Designing a nanobody against an Hpt domain-containing protein

Target, an Hpt domain-containing protein from Eubacteriales: MEFKEVIGHINLDENAVLERFSGNRALMERFIRKFPEDKTYMELCAAVDANDAEEILRAAHTLKGVTANLGLQMLYADCSKMVEDLRADRDQAVQENFARISKEYQSVVGWLSRLG

Starting nanobody, numbered sequentially along the chain: QVQLVESGGGLVQSGDSLRLSCTASGRLSRIGYVGWYRQAPGKRRELVADILVGFSPDYADSVKGRFTISRDNTKDTVYLQMNSLKPEDTAVYYCNAIDMDPKTEYWGKGTQVTVSS

Predicted starting complex, target first:
């Protein structure tokens, strides 16, 4: 599928993201294509499996930053909620927050895998 | 506002190593993107290696396995370790950074690397 068609399905505001990359479309597209290769999601998965709240917070905060830079707003919101709950010592919310992050992550990666 | 200054260039022989440094006058930790580019005489400026925050480093095919990019936010410095240098690596090397909020791009003035055969 063409790049514009795929990012339309993940609700990415292409113009806003392009502005963050100072108009460098090739740079923007390269990093959006790299998102499925980003290790931070797998680090979050491992931290959740280990029930390591400090590492969960670190990984979720990093993923929040990556998703902000790439305009992945739904993932950004889900990561923000995880970070907020952990900072408020609501560790019991981790599994519910992770389920939302995982569902949205898989949806985004699924669409990005269709890029030519 | 960030100002970038490159250093570590010079004249070396084929097979040698060099380490380039790019020191930022502002807080590098707030910069989302850093990269090294190079321009040989008569050629367009080309990407050598870069890092977007949260991602693993990326490399041009011509330098994979020989060059390593890294950043040290405590020193506000970006490095390019260049091993097994070849005459084809001869170029002016430029440091690049993009502050993705407020969306400002910075370039250094460049440092010359010359590799003799």
């Amino acid at each position: 599928m063409e790049f514009k068609e795929v990012i339309g399905h993940i609700n990415l505001d292409e113009n806003a993201v392009l502005e963050r990359f100072s108009g460098n479309r090739a740079l923007m597209e390269r990093f959006i294509r790299k998102f499925p290769e980003d290790k931070t999601y797998m680090e979050l998965c491992a931290a959740v499996d280990a029930n390591d709240a400090e590492e969960i917070l670190r990984a979720a905060h990093t993923l929040k930053g990556v998703t902000a830079n790439l305009g992945l707003q739904m993932l950004y919101a889900d990561c923000s909620k995880m970070v907020e709950d952990l900072r408020a010592d609501r560790d019991q919310a981790v599994q519910e927050n992770f389920a939302r992050i995982s569902k949205e992550y898989q949806s985004v990666v699924g669409w990005l895998s269709r890029l030519g | 506002q960030v100002q970038l200054v490159e250093s570590g260039g010079g004249l070396v022989q084929s097979g040698d190593s060099l380490r380039l440094s790019c020191t930022a006058s502002g807080r590098l930790s707030r910069i989302g993107y850093v990269g090294w580019y190079r321009q040989a005489p008569g050629k367009r400026r080309e990407l050598v290696a870069d890092i977007l925050v949260g991602f693993s480093p990326d490399y041009a095919d011509s330098v994979k396995g020989r060059f390593t990019i890294s950043r040290d936010n405590t020193k506000d410095t970006v490095y390019l370790q260049m091993n097994s240098l070849k005459p084809e690596d001869t170029a002016v090397y430029y440091c690049n950074a993009i502050d993705m909020d407020p969306k400002t791009e910075y370039w250094g003035k460049g440092t010359q690397v010359t590799v003799s055969s």

None of these binders was made or tested; all structures and binding effects are predictions.

1. L52F, in the binder's CDR2, was predicted to diminish binding. Leu52 had rested against the target's Phe21 and Phe31, but the candidate could not be placed reliably on the target, so its new contacts were unknown. A larger, stiffer side chain may have been hard to accommodate in this setting. The starting sequence remained the working design.

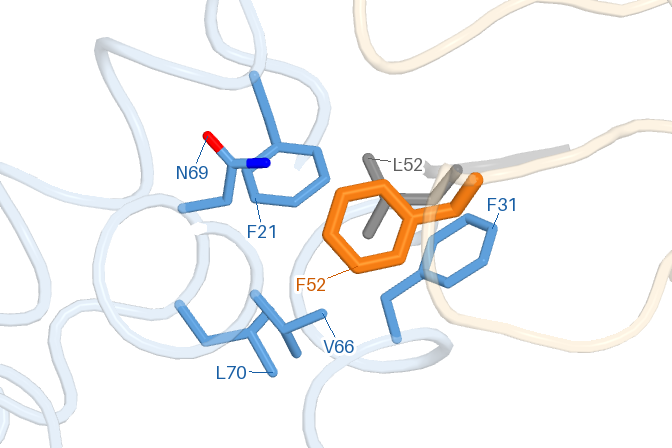
L52F overlaid on the earlier design's pose near target Phe21 and Phe31, with the old side chain gray, the new one orange and target residues blue. Each close-up shows one of several predicted models, with close polar atoms joined by dashes; the text counts only contacts that most of the models share.

2. L52F/P102K/E105D was predicted to stabilize the complex greatly. Phe52 kept the leucine's contacts with target Phe21 and Phe31 and also reached Asn69 and Leu70. In CDR3, Glu105 had only grazed target Ser22, whereas the shorter Asp105 lay against it and formed a hydrogen bond. Neither proline nor lysine at 102 made a lasting contact, while the binder's Ile98 newly met target Phe21. Since L52F alone had been unfavorable, the CDR3 changes probably mattered, although their shares could not be separated. This candidate became the working design.

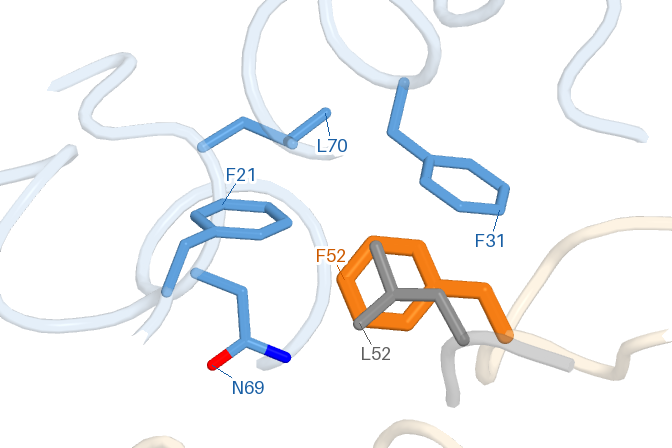
L52F among target Phe21, Phe31, Asn69 and Leu70.

3. With Y33F/D50E/G54F, the modelled interaction got much weaker, and no dependable pose emerged. In CDR1, Tyr33 had leaned on target Leu27 and Phe31. In CDR2, Asp50 had formed a salt bridge with target Arg30, and Gly54 a backbone-to-backbone hydrogen bond with target Lys39. Removing a hydroxyl, lengthening an acid or putting a ring in place of glycine could each have disturbed the fit.

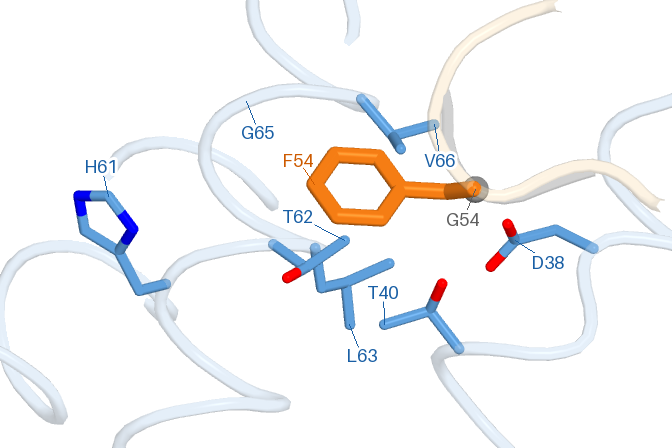
G54F overlaid on the earlier design's pose, near target Asp38, Thr40, Thr62 and Val66.

4. F52L/D58L/D99Y was predicted to be strongly deleterious. It shrank the binder's Phe52, removed the charge through which Asp58 in CDR2 had paired with target Arg30 and Lys34, and put a bulky ring in CDR3 where Asp99 had brushed target Arg20. The candidate's placement was too uncertain to show which change was responsible.

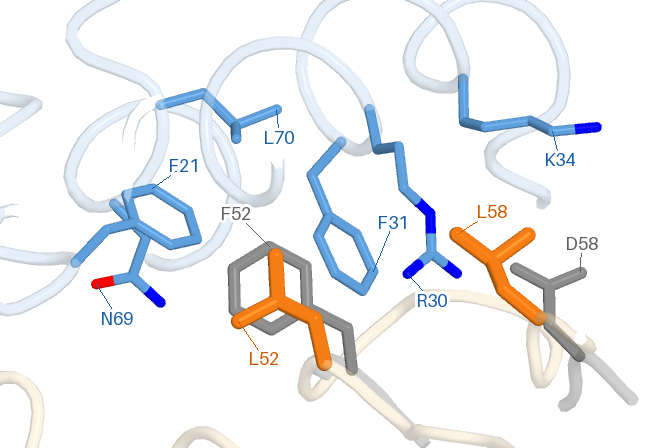
F52L and D58L with target Phe21, Arg30, Phe31 and Lys34.

5. F55L/T104Y/D105N was predicted to destabilize the complex severely. Phe55 in CDR2 had spanned target Phe31, Lys34, Phe35, Asp38, Val66 and Leu70; leucine no longer reached Phe35, Val66 or Leu70. In CDR3, Asn105 lost the hydrogen bond to target Ser22, and Tyr104 only skimmed that serine, as threonine had. The binder's Asp101 also lost its salt bridge to target Arg20, though Ser56 gained a hydrogen bond to target Lys34. Poorer filling of a hydrophobic patch was a plausible cause, but was not isolated.

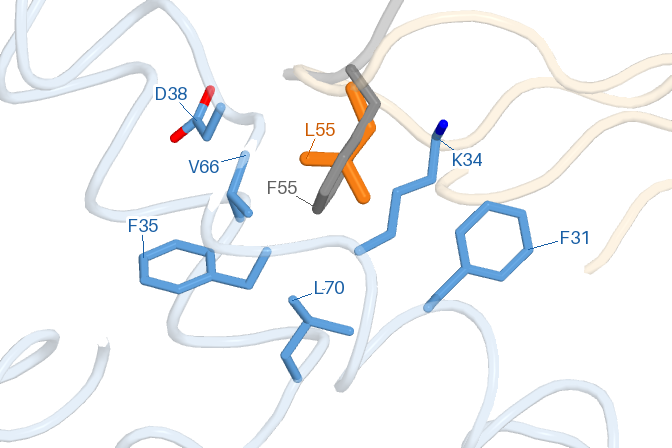
F55L with target Phe31, Lys34, Phe35, Asp38, Val66 and Leu70.

6. For D58E/D99Q/D105Y, the prediction was sharply diminished binding. Glu58 preserved the salt bridges to target Arg30 and Lys34, so the trouble more likely lay in CDR3. There, Tyr105 touched target Ser22 without the aspartate's hydrogen bond, and Gln99 made no lasting contact. Target Arg20 also lost both its packing with the binder's Met100 and its pairing with Asp101, suggesting that the loop had shifted.

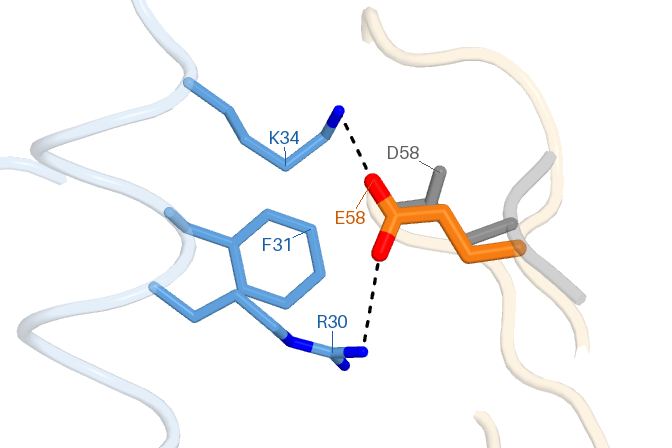
D58E beside target Arg30, Phe31 and Lys34.

7. D58G was predicted to be neutral. The aspartate's salt bridges to target Arg30 and Lys34 vanished, leaving glycine in faint contact with Arg30. Salt bridges can contribute little overall, because charged groups give up favorable contacts with water to form them, and that may have applied here. The working design kept Asp58.

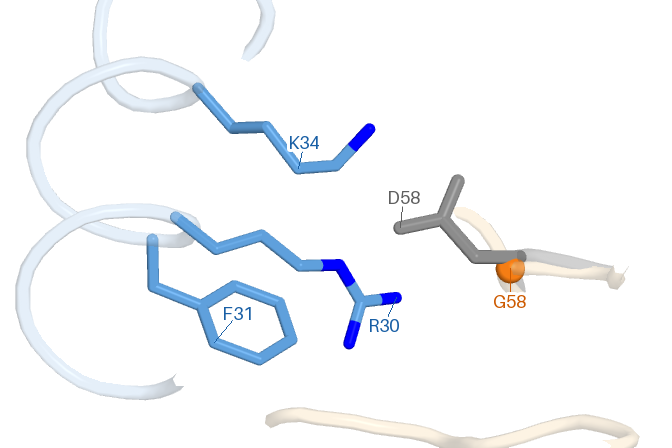
D58G beside target Arg30, Phe31 and Lys34.

8. Y33K made the modelled interaction far weaker. The CDR1 tyrosine had covered target Leu27 and Phe31, and with lysine there the binder found no convincing position. Replacing a broad ring with a flexible, charged chain probably suited these nonpolar residues poorly, especially with the target's positive Arg30 nearby.

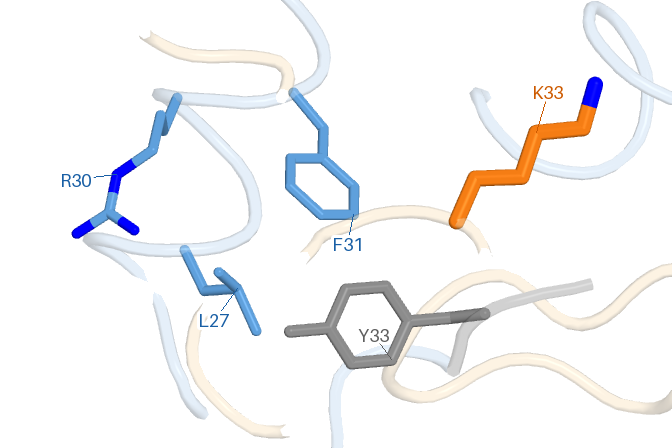
Y33K with target Leu27, Arg30 and Phe31.

9. S56R left the modelled interaction about as strong as before. Neither serine nor arginine at this CDR2 position engaged the target consistently, which may explain why so large a change in size and charge was tolerated. The binder's Asp105 gained a backbone hydrogen bond to target Ser22 without evident benefit, and the change was not kept.

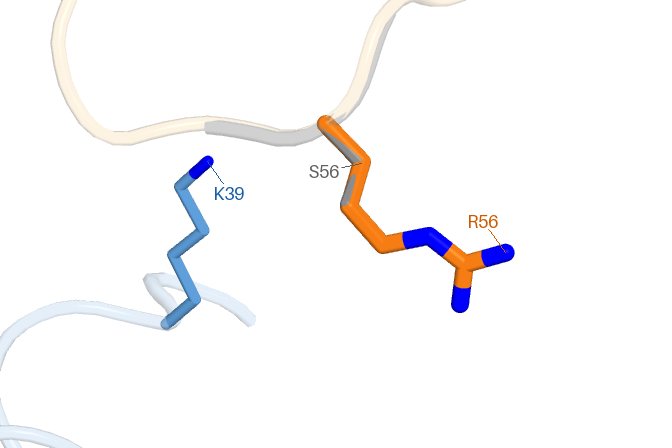
S56R shown with target Lys39.

10. D50Q was predicted to destabilize the complex. The uncharged glutamine settled against target Phe31 in place of the aspartate's salt bridge to Arg30, and the binder's Asp58 lost its pairing with target Lys34. Since removing Asp58 had been neutral, the lost charge at 50 was the likelier cause. Acids that reach the same arginine need not be equally valuable.

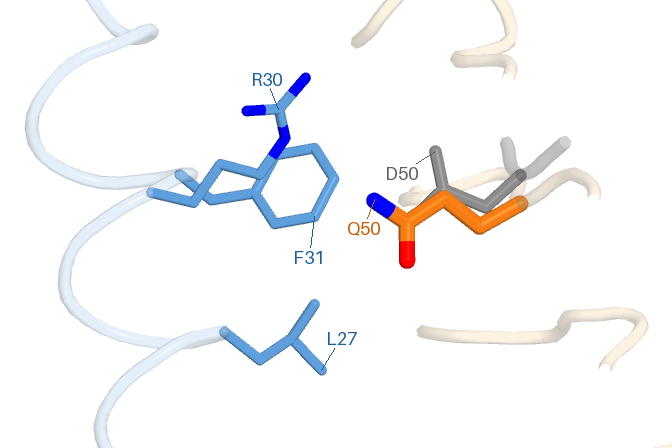
D50Q with target Leu27, Arg30 and Phe31.

11. F52D/G54E/D105E was predicted to be highly deleterious, and gave no trustworthy pose. Asp52 put a charge where phenylalanine had lain against the target's hydrophobic Phe21, Phe31 and Leu70. Glu54 brought an acid near target Asp38, and Glu105 restored the residue that had scarcely reached target Ser22 at the start. Charge burial, repulsion and a looser CDR3 were all possible explanations.

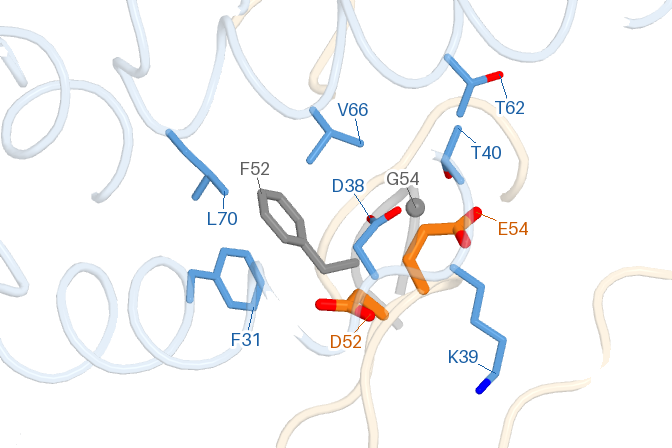
G54E and F52D with target Phe31, Asp38, Lys39, Thr40 and Leu70.

12. With F52Y/G54D/F55E, predicted binding diminished greatly. These changes added a hydroxyl at 52, replaced the flexible glycine beside target Lys39 with an acid, and swapped the extensively packed Phe55 for another acid. No reliable new contacts could be read, but CDR2 had probably become too polar for the surface around target Phe31 and Leu70.

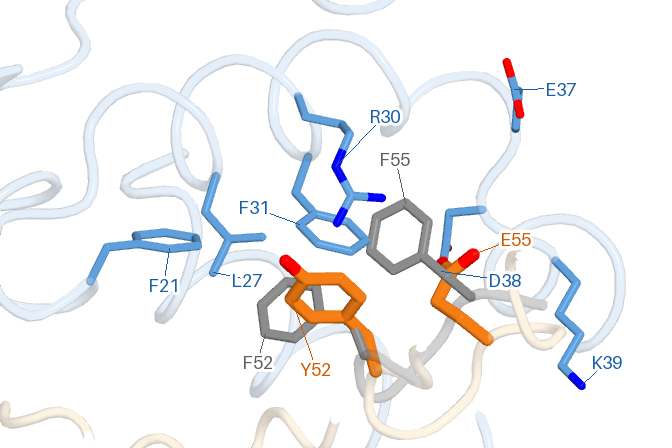
F52Y and F55E overlaid on the earlier design's pose, with target Phe21, Phe31, Glu37 and Asp38.

13. T104S was predicted to have essentially no effect on binding. Serine, like threonine, made only glancing contact with target Ser22, so the missing methyl group apparently mattered little. The binder's neighboring Asp105 lost its hydrogen bond to Ser22, a sign that this bond alone was not decisive. The working design retained Thr104.

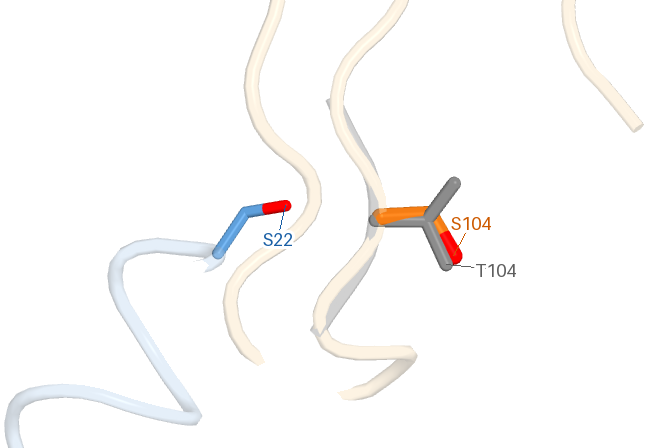
T104S next to target Ser22.

14. D50Q/F52W/K103T was predicted to destabilize the complex greatly, leaving the binder's position unresolved. D50Q had already been unfavorable alone. In addition, tryptophan may have crowded the space around target Phe21 and Phe31, while threonine removed the long, charged CDR3 side chain that had lain along target Glu19 and Arg20 and formed a salt bridge with Glu19.

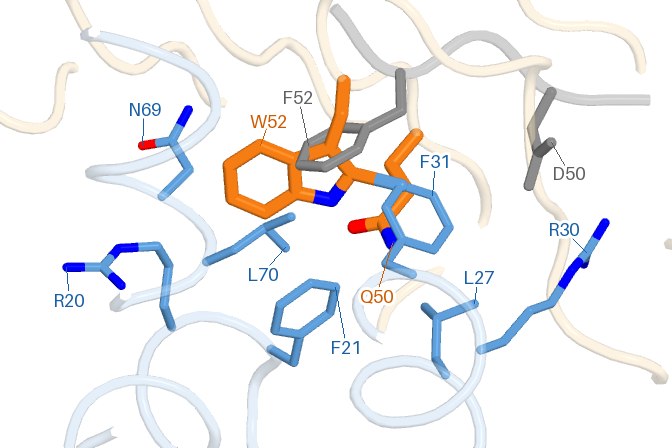
F52W and D50Q with target Phe21, Arg30, Phe31 and Leu70.

15. After G54T/I98P/D99E, the modelled interaction was much weaker, despite several new contacts. Thr54 exchanged the glycine's backbone bond to target Lys39 for hydrogen bonds to Asp38 and Thr40, and the binder's Val53 met target Val66 and Asn69. Pro98 still touched target Phe21, and Glu99 made a backbone hydrogen bond to target Ser22. However, the binder's Met100 lost its hold on target Arg20, Phe21 and Asn69. Proline restricts the backbone and may have reshaped CDR3, outweighing any gain in CDR2.

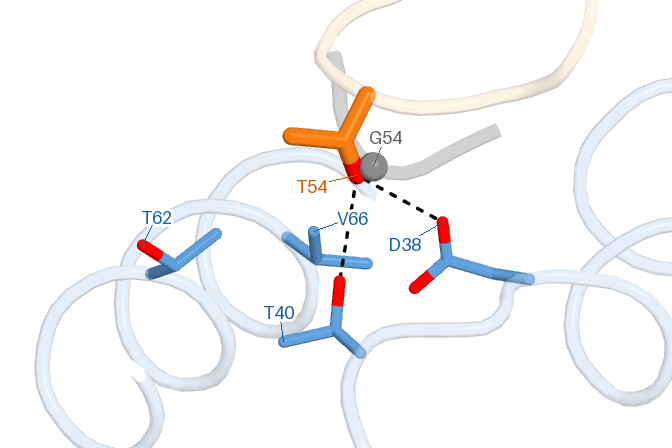
G54T with target Asp38, Thr40, Thr62 and Val66.

16. F52L on its own was predicted to be neutral. Leucine kept contact with target Phe31 but not with Phe21, Asn69 or Leu70, so the contacts did not explain the outcome. This candidate differed from the starting nanobody only by P102K/E105D, which suggested that this pair supplied most of the gain in candidate 2. Phe52 stayed in the working design.

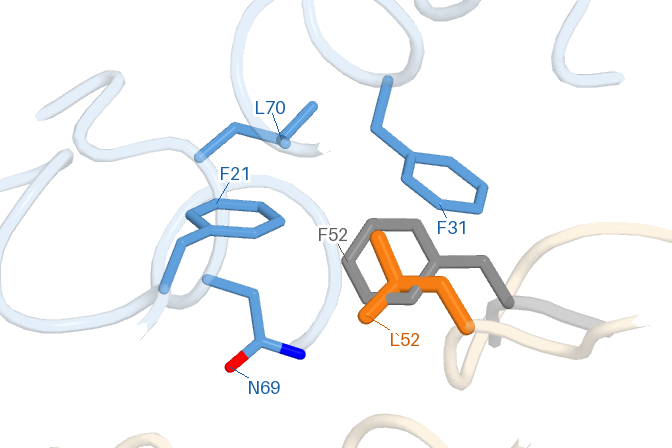
F52L among target Phe21, Phe31, Asn69 and Leu70.

17. F52L/M100G/D101N was predicted to diminish binding drastically. Leu52 still lay against target Phe21 and Phe31. Gly100, however, lost the methionine's packing on target Arg20, Phe21 and Asn69, and Asn101 lost the salt bridge to Arg20. Further along CDR3, Lys103 let go of target Arg20 and Asp105 of target Ser22. With F52L neutral alone, the changes at 100 and 101 were the likely cause, apparently loosening much of the loop.

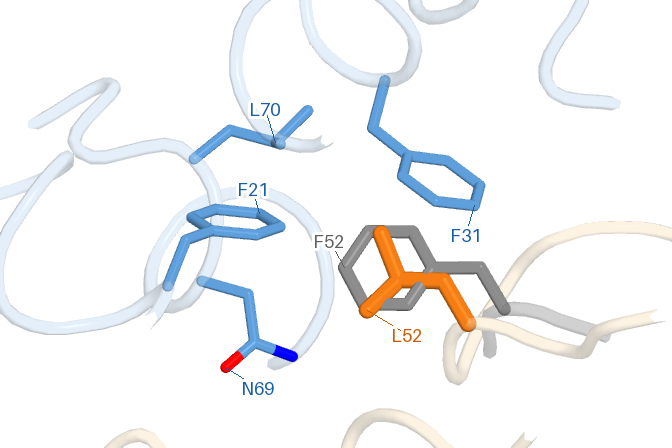
F52L in this candidate, with target Phe21, Phe31, Asn69 and Leu70.

18. G54N was predicted to boost binding. In place of the glycine's backbone bond to target Lys39, asparagine formed hydrogen bonds with target Asp38 and Thr40 and rested against Thr62. Backbone hydrogen bonds also appeared between the binder's Ser56 and target Lys34, and between its Asp105 and target Ser22. A small, uncharged amide can both donate and accept hydrogen bonds, which probably suited this polar spot. This candidate became the working design.

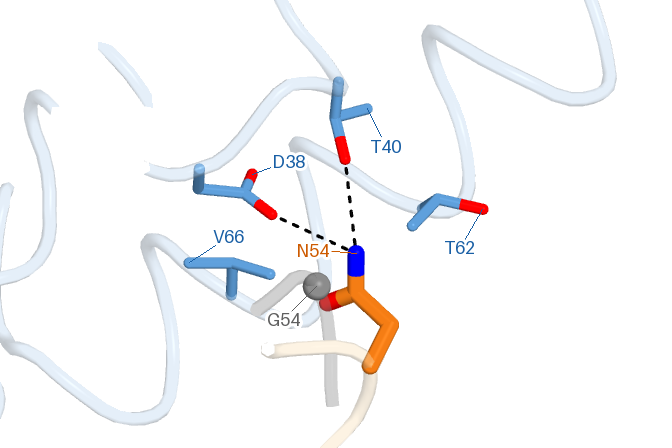
G54N with target Asp38, Thr40, Thr62 and Val66.

19. I98V, in CDR3, was predicted to be deleterious. Valine still touched target Phe21, as isoleucine had, but the binder's Phe52 lost contact with target Asn69, and Ser56 lost its backbone hydrogen bond to target Lys34. The shorter side chain may have altered how the binder sat, though the local contacts gave no clear explanation. Ile98 was retained.

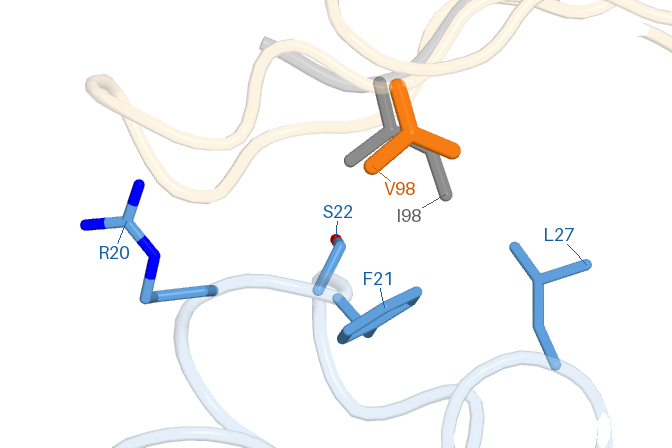
I98V with target Arg20, Phe21, Ser22 and Leu27.

The best design overall was candidate 18, carrying L52F/G54N/P102K/E105D. Its modelled interaction was far stronger than that of the starting nanobody, and its interface was predicted with moderate confidence.

Final sequence: QVQLVESGGGLVQSGDSLRLSCTASGRLSRIGYVGWYRQAPGKRRELVADIFVNFSPDYADSVKGRFTISRDNTKDTVYLQMNSLKPEDTAVYYCNAIDMDKKTDYWGKGTQVTVSS

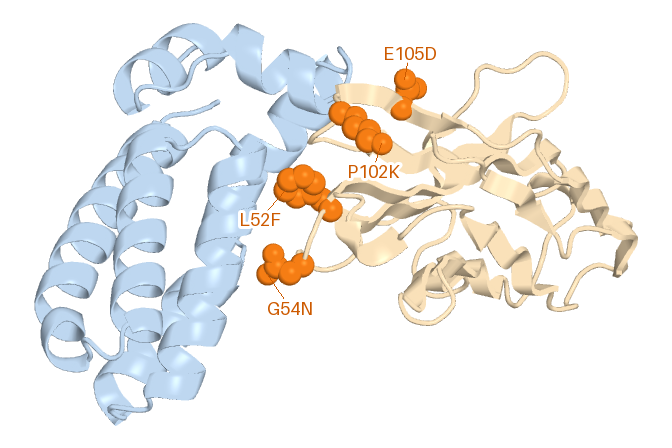
The whole final complex, with the target pale blue, the binder pale orange and the side chains that differ from the start as orange spheres.

Taken together, the predictions favored a binder that covered the target's hydrophobic helical surface, around Phe21, Leu27, Phe31, Phe35, Val66 and Leu70, with nonpolar side chains. On the binder, this meant tyrosine at 33, phenylalanine at 55 and isoleucine rather than valine at 98, although Phe55 was only ever changed alongside other residues. Position 52 accepted either leucine or phenylalanine once P102K/E105D was present.

Around that core, the predictions favored an aspartate at binder position 50 facing target Arg30, and an asparagine at 54 facing target Asp38 and Thr40. In CDR3, they favored Lys102 and Asp105 as a pair, with only the aspartate steadily contacting the target, at Ser22. The binder's Met100, Asp101 and Lys103 supplied packing and complementary charges to target Glu19, Arg20 and Phe21, though the evidence for them came from combined changes. Binder positions 56, 58 and 104 each tolerated the single change tried.

The clearest things to avoid in the binder, by these predictions, were lysine at 33, loss of the charge at 50 and a shorter side chain at 98. Combinations that put acids into the CDR2 positions 52, 54 and 55, or pulled CDR3 away from target Arg20, were also consistently predicted to weaken binding greatly.